# Side-chain requirements of a minibinder against a Sphingomonas thioredoxin domain

A loop tryptophan, followed in sequence by valine, histidine and proline, marks the site examined here on a thioredoxin domain-containing protein from Sphingomonas. The binder is a helical miniprotein of 94 residues. All structures and binding outcomes below are computed predictions, and none has been checked by experiment.

Target sequence: MHAKAPARPAAPQTNWLGVVAITPQGGVRQGNPDAPLALVEYGSRSCPTCGRFANEGVAALRANYVATGKVSYEYRDFWVHPQDPGLSVLGHCVPTASFFKLLDAMYAGQAGFNARANQQMATVIAKLPKLQQPGEWARRLGYVELMARFGVPAAKANQCLASQAALGERERRVREAAESGVRSTPTFEINGVKFDAFSWADLEPVLKASGA

Starting binder sequence: MSEITPDMSDDEKVDAIVDALRASDRDPESSFLFLVDSANEAGLSDEAAVELAEIFGEEVGNPQLEAQLLFFLEYGGSESDVREAFDAIMASDQ

Predicted structure:
Amino acid sequence: MHAKAPARPAAPQTNWLGVVAITPQGGVRQGNPDAPLALVEYGSRSCPTCGRFANEGVAALRANYVATGKVSYEYRDFWVHPQDPGLSVLGHCVPTASFFKLLDAMYAGQAGFNARANQQMATVIAKLPKLQQPGEWARRLGYVELMARFGVPAAKANQCLASQAALGERERRVREAAESGVRSTPTFEINGVKFDAFSWADLEPVLKASGA
Amino acid sequence: MSEITPDMSDDEKVDAIVDALRASDRDPESSFLFLVDSANEAGLSDEAAVELAEIFGEEVGNPQLEAQLLFFLEYGGSESDVREAFDAIMASDQ
Repeated sequence: MHAKAPARPAAPQTNWLGVVAITPQGGVRQGNPDAPLALVEYGSRSCPTCGRFANEGVAALRANYVATGKVSYEYRDFWVHPQDPGLSVLGHCVPTASFFKLLDAMYAGQAGFNARANQQMATVIAKLPKLQQPGEWARRLGYVELMARFGVPAAKANQCLASQAALGERERRVREAAESGVRSTPTFEINGVKFDAFSWADLEPVLKASGA
Repeated sequence: MSEITPDMSDDEKVDAIVDALRASDRDPESSFLFLVDSANEAGLSDEAAVELAEIFGEEVGNPQLEAQLLFFLEYGGSESDVREAFDAIMASDQ
């Protein structure tokens, strides 16, 4: 009889919510990279419909689907409002592990951020050189102040916003999405196939029907 | 509105859209949606989209709507996105 090794505690399930990576398409994916269902959201950080989806559905998406390893959730920025370019640059100004925490905070505060936009702000910003406009939108709407909660002081946030390379990379990805048929936000794909859904109530049945 | 064809120059496309806008009794929200839809169907260049947005901005006197229109002309927008943006901007115009 050989000596029996001490019983190991049951291995904890993989913490799929802690697995976050940049994808070749320039988005950020949370969950099992080998999940049978690869869910992609093309979203605008200022879009009210995207905000409702995030605030009403993403917790359930994570808890009931992403955490199981059956669904991965990738977010790709898309632009529908003049402030969106700067917001997408800021979204990538944090460590990858913080991407979704910042995204969630932007959507949680979205109504307040959107309410700050007005005609006087648009008039002032329109007079700036085009490459400076994304940063000015983000500053005036209060997003630079938000970044401090994620370890990004104002100087670094403004440095990201001033980077032509960062803005150019976000724009290239947005134009690629548009060329692939993205016209509105949110737009969802499962395993590369686009479908109509505008809320969690629309999306969850599609996930279930796809085998989730 | 005269049918817009791929053969038409950008100037001809912008003129056709503007003529159709001016010939109608659309309210401002319907005018905004019409411009987004017509420009997307026409396939305007970036330069033509700027020209169309400037014409609209001068007629409505609202720089926030002008900036928003240009963005929809450049990147697209669903009917619901367009209507939500218009309503939000007009609500903030108080």

Each trial applies one or more binder mutations to the running best, which is initially the starting design.

## Binder helices 4 and 5 at the tryptophan loop

Trial 1 makes A67T in helix 4, where the alanine lightly touches target Pro82. Against the target, the variant is predicted to perform far worse than the running best. It has no reliably modelled pose. Threonine branches at its β-carbon and carries a hydroxyl, which may suit neither the helix nor the nonpolar proline opposite.

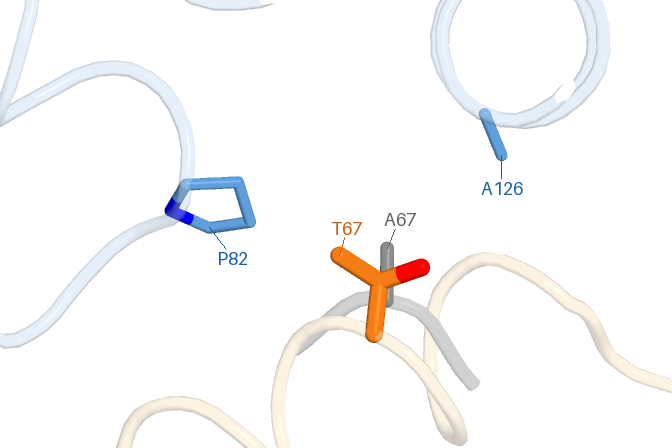
The A67T site, with the old side chain in gray, the new one in orange and target Pro82 and Ala126 in blue. These views use one predicted model apiece and draw its polar contacts as dashes; the text counts only contacts that most of the models share.

Trial 2 combines F72G and E74D in helix 4 with E84A in helix 5. Phe72 rests on target Val80, Glu74 pairs with target Arg175 near the like-charged Glu171, and Glu84 meets target Pro48 and forms a salt bridge with Arg52. The combination is predicted to hurt binding severely, and its placement is uncertain. Glycine removes an aromatic contact and probably loosens the helix, although the three effects cannot be separated.

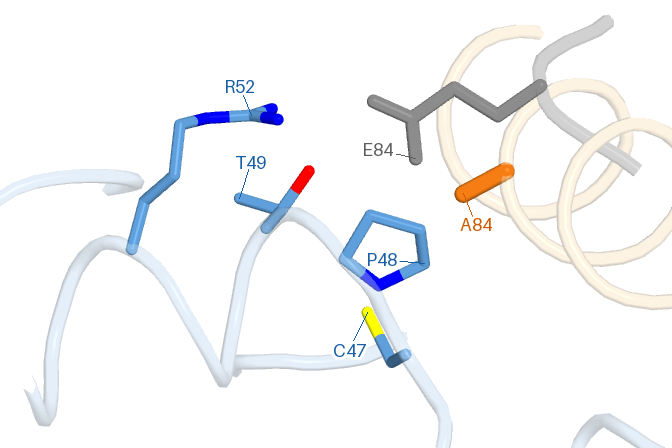
E84A, overlaid on the earlier pose beside target Cys47, Pro48, Thr49 and Arg52.

Trial 3 introduces A85H in helix 5, at an alanine that grazes target His81. The prediction is a far worse binder, with no dependable pose. There may be too little room for an imidazole ring so near the target loop.

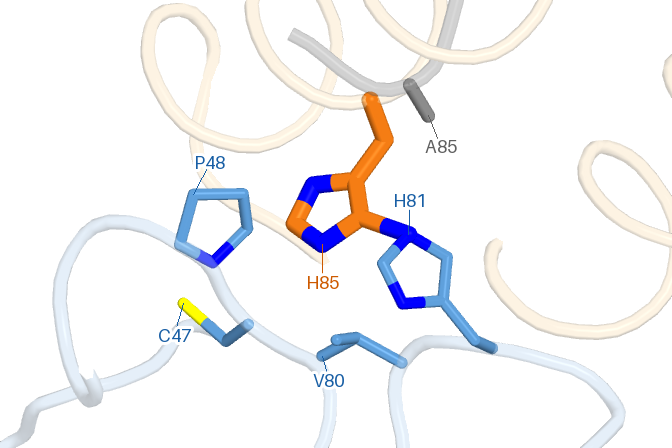
A85H with target Cys47, Pro48, Val80 and His81.

Trial 4 makes F71V in helix 4, where the phenylalanine lies against target Trp79, Val80, His81, Pro82 and Pro85. Of the two designs, the better predicted binder is the running best, by a wide margin. The variant cannot be placed with confidence, plausibly because valine is too short to cover the patch that the ring spans.

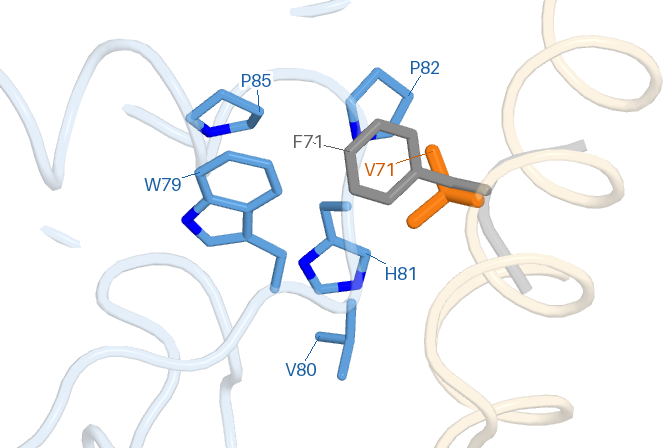
F71V, overlaid on the earlier pose beside target Trp79, Val80, His81, Pro82 and Pro85.

## The start of binder helix 4

Trial 5 tests Q64G. The glutamine contacts target Asn118, Gln119 and Ala122 and hydrogen-bonds to the Gln119 backbone. The variant is expected to associate far less readily than the running best, and no clear pose emerges. Both the missing side chain and the flexibility of glycine could contribute.

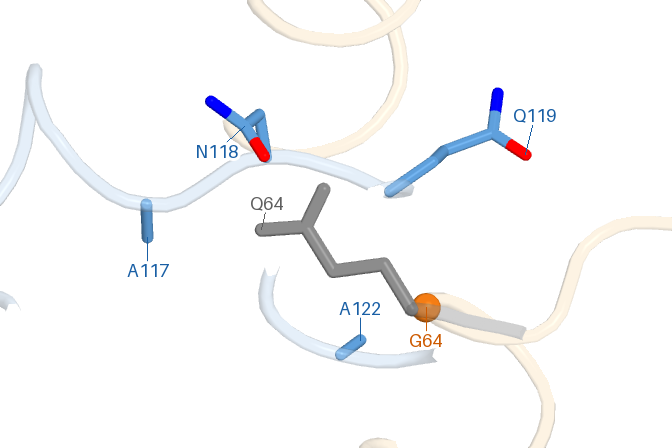
Q64G, overlaid on the earlier pose beside target Ala117, Asn118, Gln119 and Ala122.

Trial 6 replaces the same glutamine, with the same contacts, through Q64S. This variant is predicted to perform far worse than the running best and has no reliable pose. Since a small polar residue fares poorly too, the position probably needs enough length to reach the target.

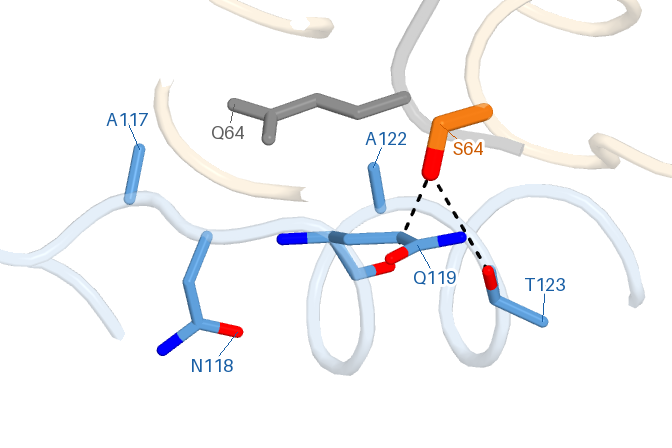
Q64S with target Asn118, Gln119, Ala122 and Thr123.

## The target loops around Val80 and Arg183

Trial 7 makes Q68R in helix 4, where the glutamine hydrogen-bonds to the backbone of target Val80 and leans on His81. The mutation is predicted to hurt binding and leaves the pose uncertain. The longer, charged arginine may be unable to reproduce the geometry of the amide's hydrogen bond.

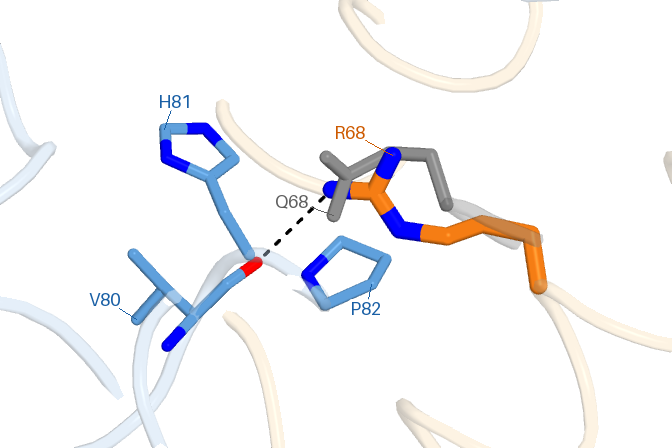
Q68R with target Val80, His81 and Pro82.

Trial 8 introduces S78N in the loop between helices 4 and 5, where the serine skims target Arg183 and Ser184. The computed result is a worse binder, without a trustworthy pose. Asparagine might crowd the target or alter the turn, but such faint contacts do not explain the loss.

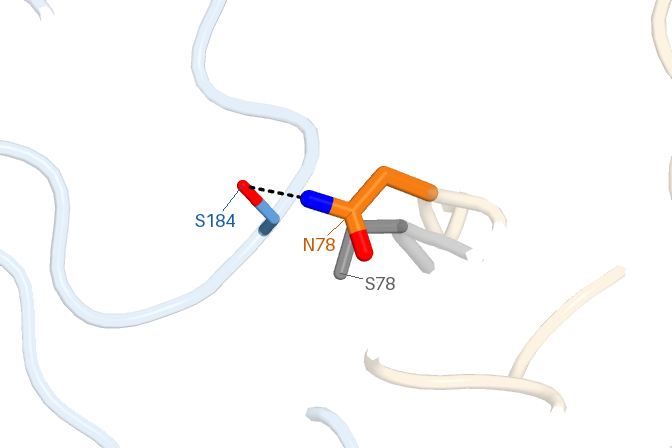
S78N with target Ser184.

Trial 9, still on the starting design, combines E74Q, D81S and E84Q. Glu74 lies near target Glu171 and Arg175, and Glu84 engages target Pro48 and Arg52. Asp81, in helix 5, makes only marginal contact with target Cys47, Val80, Ser184 and Thr185. Of the two designs, the better predicted binder is by far the variant, which becomes the running best.

The pose shifts. Gln74 now lies against target Lys130, Ser81 hydrogen-bonds to the backbone of target Arg183 through both main chain and side chain, and Gln84 contacts target Val80 and Thr185, bonding to the backbone and hydroxyl of the latter. Elsewhere, binder Gln68 gains a hydrogen bond to target His81, while binder Leu70 and Tyr75 reach target Ala126 and Lys130, respectively. Binder Asn62 and Gln64 lose their packing against target Gln119, and Gln64 also leaves Asn118.

Neutral side chains probably cost less than carboxylates to strip of water, and they can donate hydrogen bonds to backbone carbonyls. The original salt bridges appear dispensable in this pose, though no single mutation can take the credit.

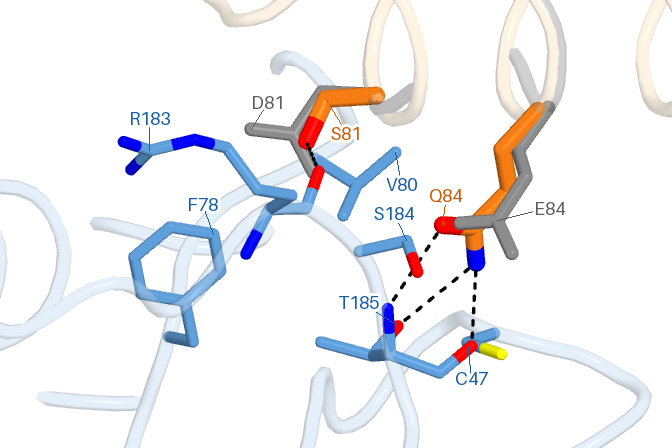
E84Q and D81S, with the binders superimposed beside target Cys47, Val80, Arg183, Ser184 and Thr185.

## Binder helices 4 and 2

Trial 10 makes A67G, at an alanine now in light contact with target Pro82, Ala122 and Trp137. The variant is predicted to perform far worse than the running best, and no pose is well defined. Together with the threonine result, this suggests that alanine offers a useful balance of small size and helix stability.

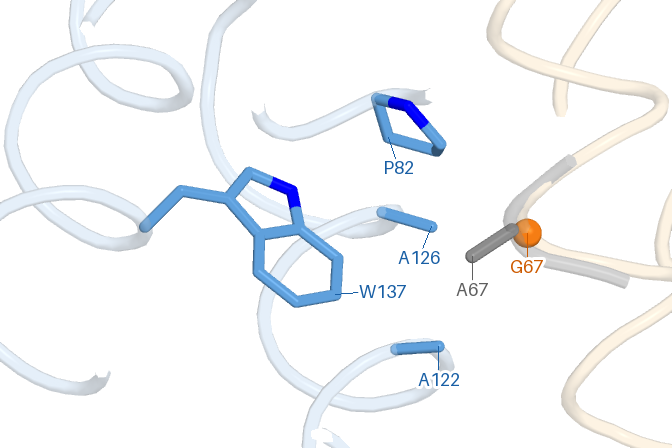
A67G with target Pro82, Ala122, Ala126 and Trp137.

Trial 11 introduces F32L in helix 2, at a residue with no persistent target contact. The mutation is predicted to help binding and is carried forward. Leu32 makes no lasting contact either, but binder Gln64 regains target Asn118 and Gln119, and binder Gln68 settles against target Pro82. The side-chain hydrogen bonds from Gln68 to target His81 and from binder Ser81 to target Arg183 are lost. The effect is presumably indirect, perhaps through repacking within the binder.

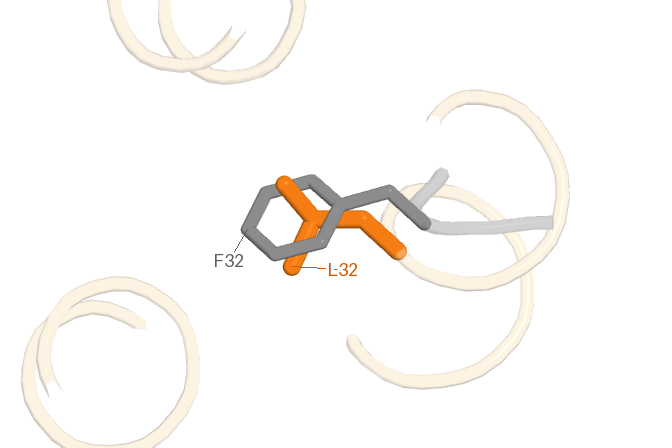
F32L, with no target residue near enough to be drawn.

Trial 12 makes Q64F, replacing a glutamine that touches target Asn118 and Gln119. The prediction is a better binder, and it becomes the running best. Phe64 keeps those neighbours and adds target Ala117 and Ala122. A broad ring probably covers this alanine-lined surface more fully, consistent with the poor results for glycine and serine.

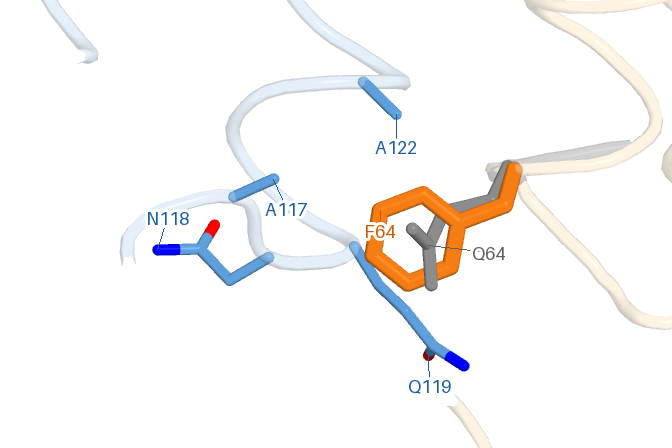
Q64F with target Ala117, Asn118, Gln119 and Ala122.

## The face of binder helix 4 and its flanks

Trial 13 combines E54M, A67K and F71L. Glu54, in helix 3, forms a salt bridge with target Lys127, Ala67 sits near target Pro82, Ala122 and Trp137, and Phe71 covers the tryptophan loop. Of the two designs, the running best is predicted to be much the better binder. The variant has no credible placement. A lost charge pair, a lysine in a confined nonpolar space and the missing ring are all possible causes.

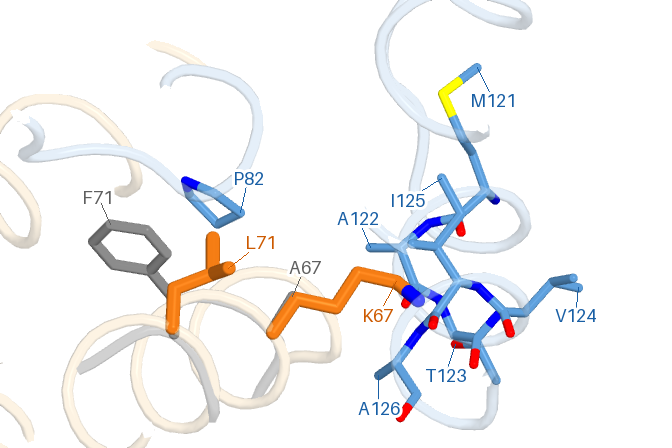
F71L and A67K, overlaid on the earlier pose beside target Pro82, Ala122, Ile125 and Ala126.

Trial 14 makes D87R in helix 5, where the aspartate has no consistent contact with the target. The variant is expected to associate about as readily as the running best and is not retained. Arg87 also finds no stable partner, which probably explains why the charge reversal matters so little.

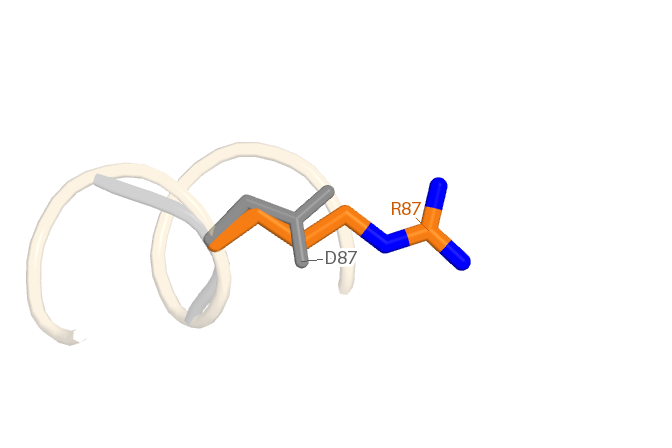
D87R, with no target residue within drawing range.

Trial 15 combines P63T, F64I and A67V in helix 4. Pro63 rests on target Gln119, Phe64 covers target Ala117 to Gln119 and Ala122, and Ala67 brushes target Pro82, Ala122 and Trp137. The variant is predicted to perform worse than the running best.

Thr63 hydrogen-bonds through its backbone to target Gln119 and touches Thr123, Val67 presses on target Pro82 and Ala122, and Ile64 keeps only target Asn118 and Gln119. Binder Gln68 regains its bond to target His81, but binder Leu70 and Ser81 lose their packing with target Ala126 and Val80, and binder Gln74 loses its backbone hydrogen bond to target Lys130. The β-branched residues may displace the helix, so that local gains cost contacts further along.

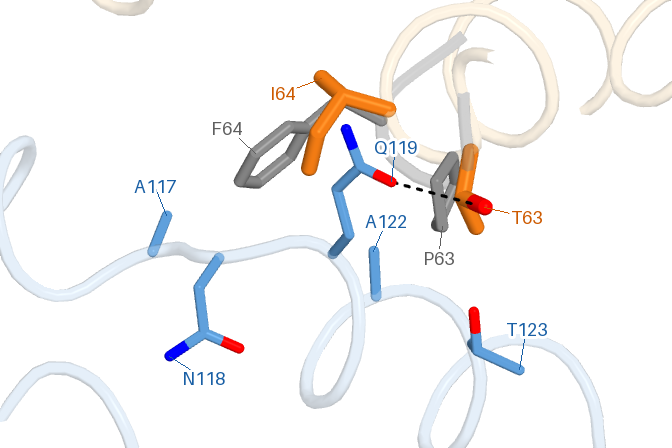
F64I and P63T with target Ala117, Asn118, Gln119, Ala122 and Thr123.

Trial 16 combines F71Y, Q74D and S80T. Phe71 lies on the tryptophan loop, Gln74 on target Lys130, and Ser80, in helix 5, on target Arg183. Together the mutations are predicted to hurt binding greatly, and the pose is unresolved. The tyrosine hydroxyl may lack room or a partner, and aspartate may restore repulsion with target Glu171, but neither is tested alone.

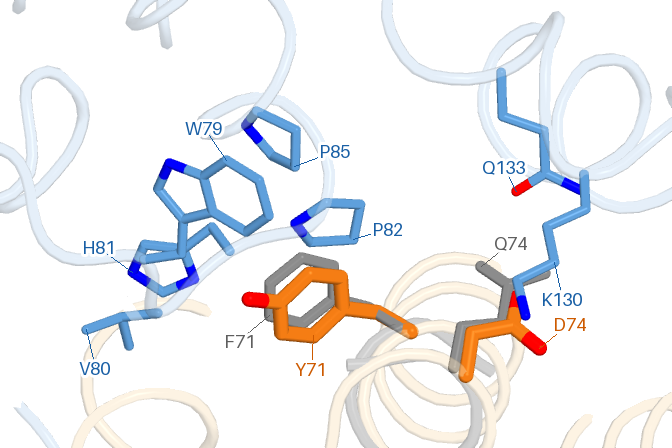
F71Y and Q74D with target Trp79, His81, Pro82, Lys130 and Gln133.

Trial 17 combines F64Y, A67G and L70I. Phe64 covers the patch around target Gln119, Ala67 lies just within reach of target Pro82, and Leu70 contacts target Ala126. The computed result is a worse binder.

Tyr64 hydrogen-bonds to the backbone of target Ala117, Asn118 and Gln119 while keeping most of the ring's packing. Gly67 only grazes target Pro82 and Ala126, and Ile70 scarcely reaches that alanine. Binder Glu66 gains a salt bridge with target Lys127, and binder Gln74 loses its backbone bond to target Lys130. Weaker packing may outweigh the new polar contacts. The loss is milder than for A67G alone, so the aromatic residue at position 64 or other differences may partly compensate.

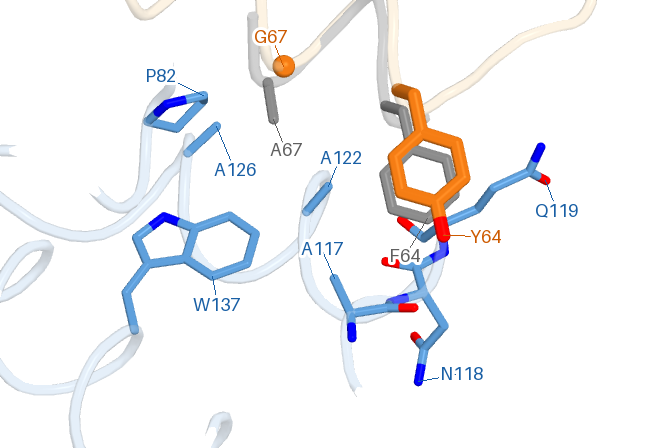
F64Y and A67G with target Pro82, Ala117, Asn118, Gln119, Ala122 and Ala126.

Trial 18 combines F71I, Y75F and A85I. Phe71 spans the tryptophan loop, Tyr75 contacts target Trp79, Lys130 and Glu171, and Ala85 lightly touches target Val80 and His81. The variant is expected to associate far less readily than the running best and has no reliable pose. Ring loss at position 71 and added bulk at 85 echo earlier single mutations and could account for this, leaving the role of the Tyr75 hydroxyl open.

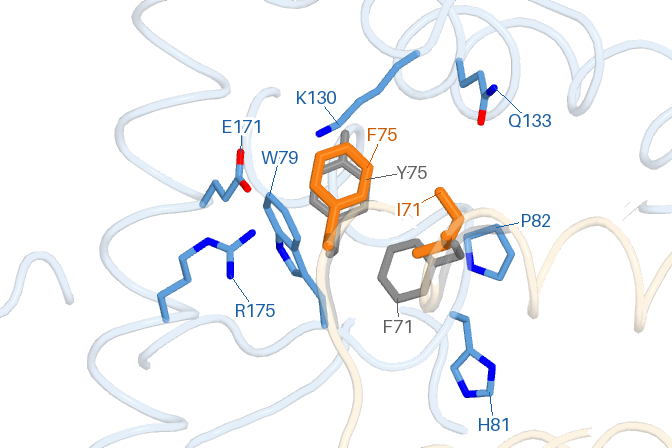
Y75F and F71I, overlaid on the earlier pose beside target Trp79, His81, Pro82, Lys130 and Glu171.

## The interface as a whole

The best design overall is that of trial 12, carrying F32L, Q64F, E74Q, D81S and E84Q. It is predicted to bind far better than the starting design, and its interface is modelled with confidence.

Final binder sequence: MSEITPDMSDDEKVDAIVDALRASDRDPESSLLFLVDSANEAGLSDEAAVELAEIFGEEVGNPFLEAQLLFFLQYGGSESSVRQAFDAIMASDQ

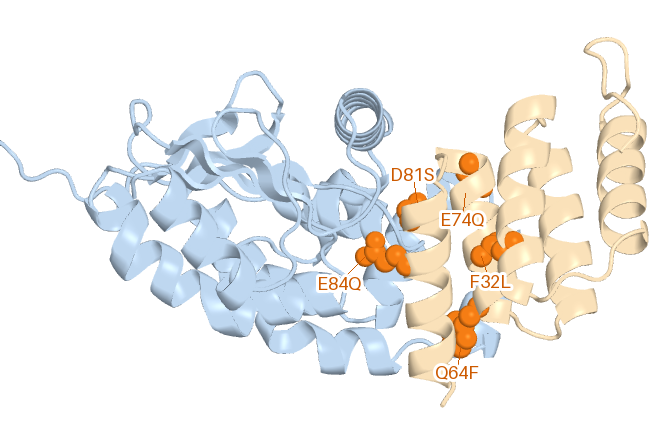
The final complex, with the target in pale blue, the binder in pale orange and side chains that differ from the start as orange spheres.

The predictions favor an aromatic face on binder helix 4, with Phe71 over the target's tryptophan loop and Phe64 on the patch around target Gln119 and Ala122. Alanine is preferred between them at position 67, and glutamine at 68 bonds to the backbone of target Val80. Binder Leu70, Tyr75 and Glu54 add contacts with target Ala126, Trp79 and Lys127, respectively, although none is varied alone.

They also favor neutral polar residues over acids at binder positions 74, 81 and 84, taken as a set, facing target Lys130, Arg183 and Thr185. Small residues suit binder positions 78 and 85, and leucine is preferred to phenylalanine at 32, apparently for indirect reasons. The changes to avoid are short side chains at 64, loss of the ring at 71, arginine at 68, and glycine or β-branched replacements along the contact face of helix 4. Extra hydrogen bonds do not ensure better predicted binding when packing is lost elsewhere.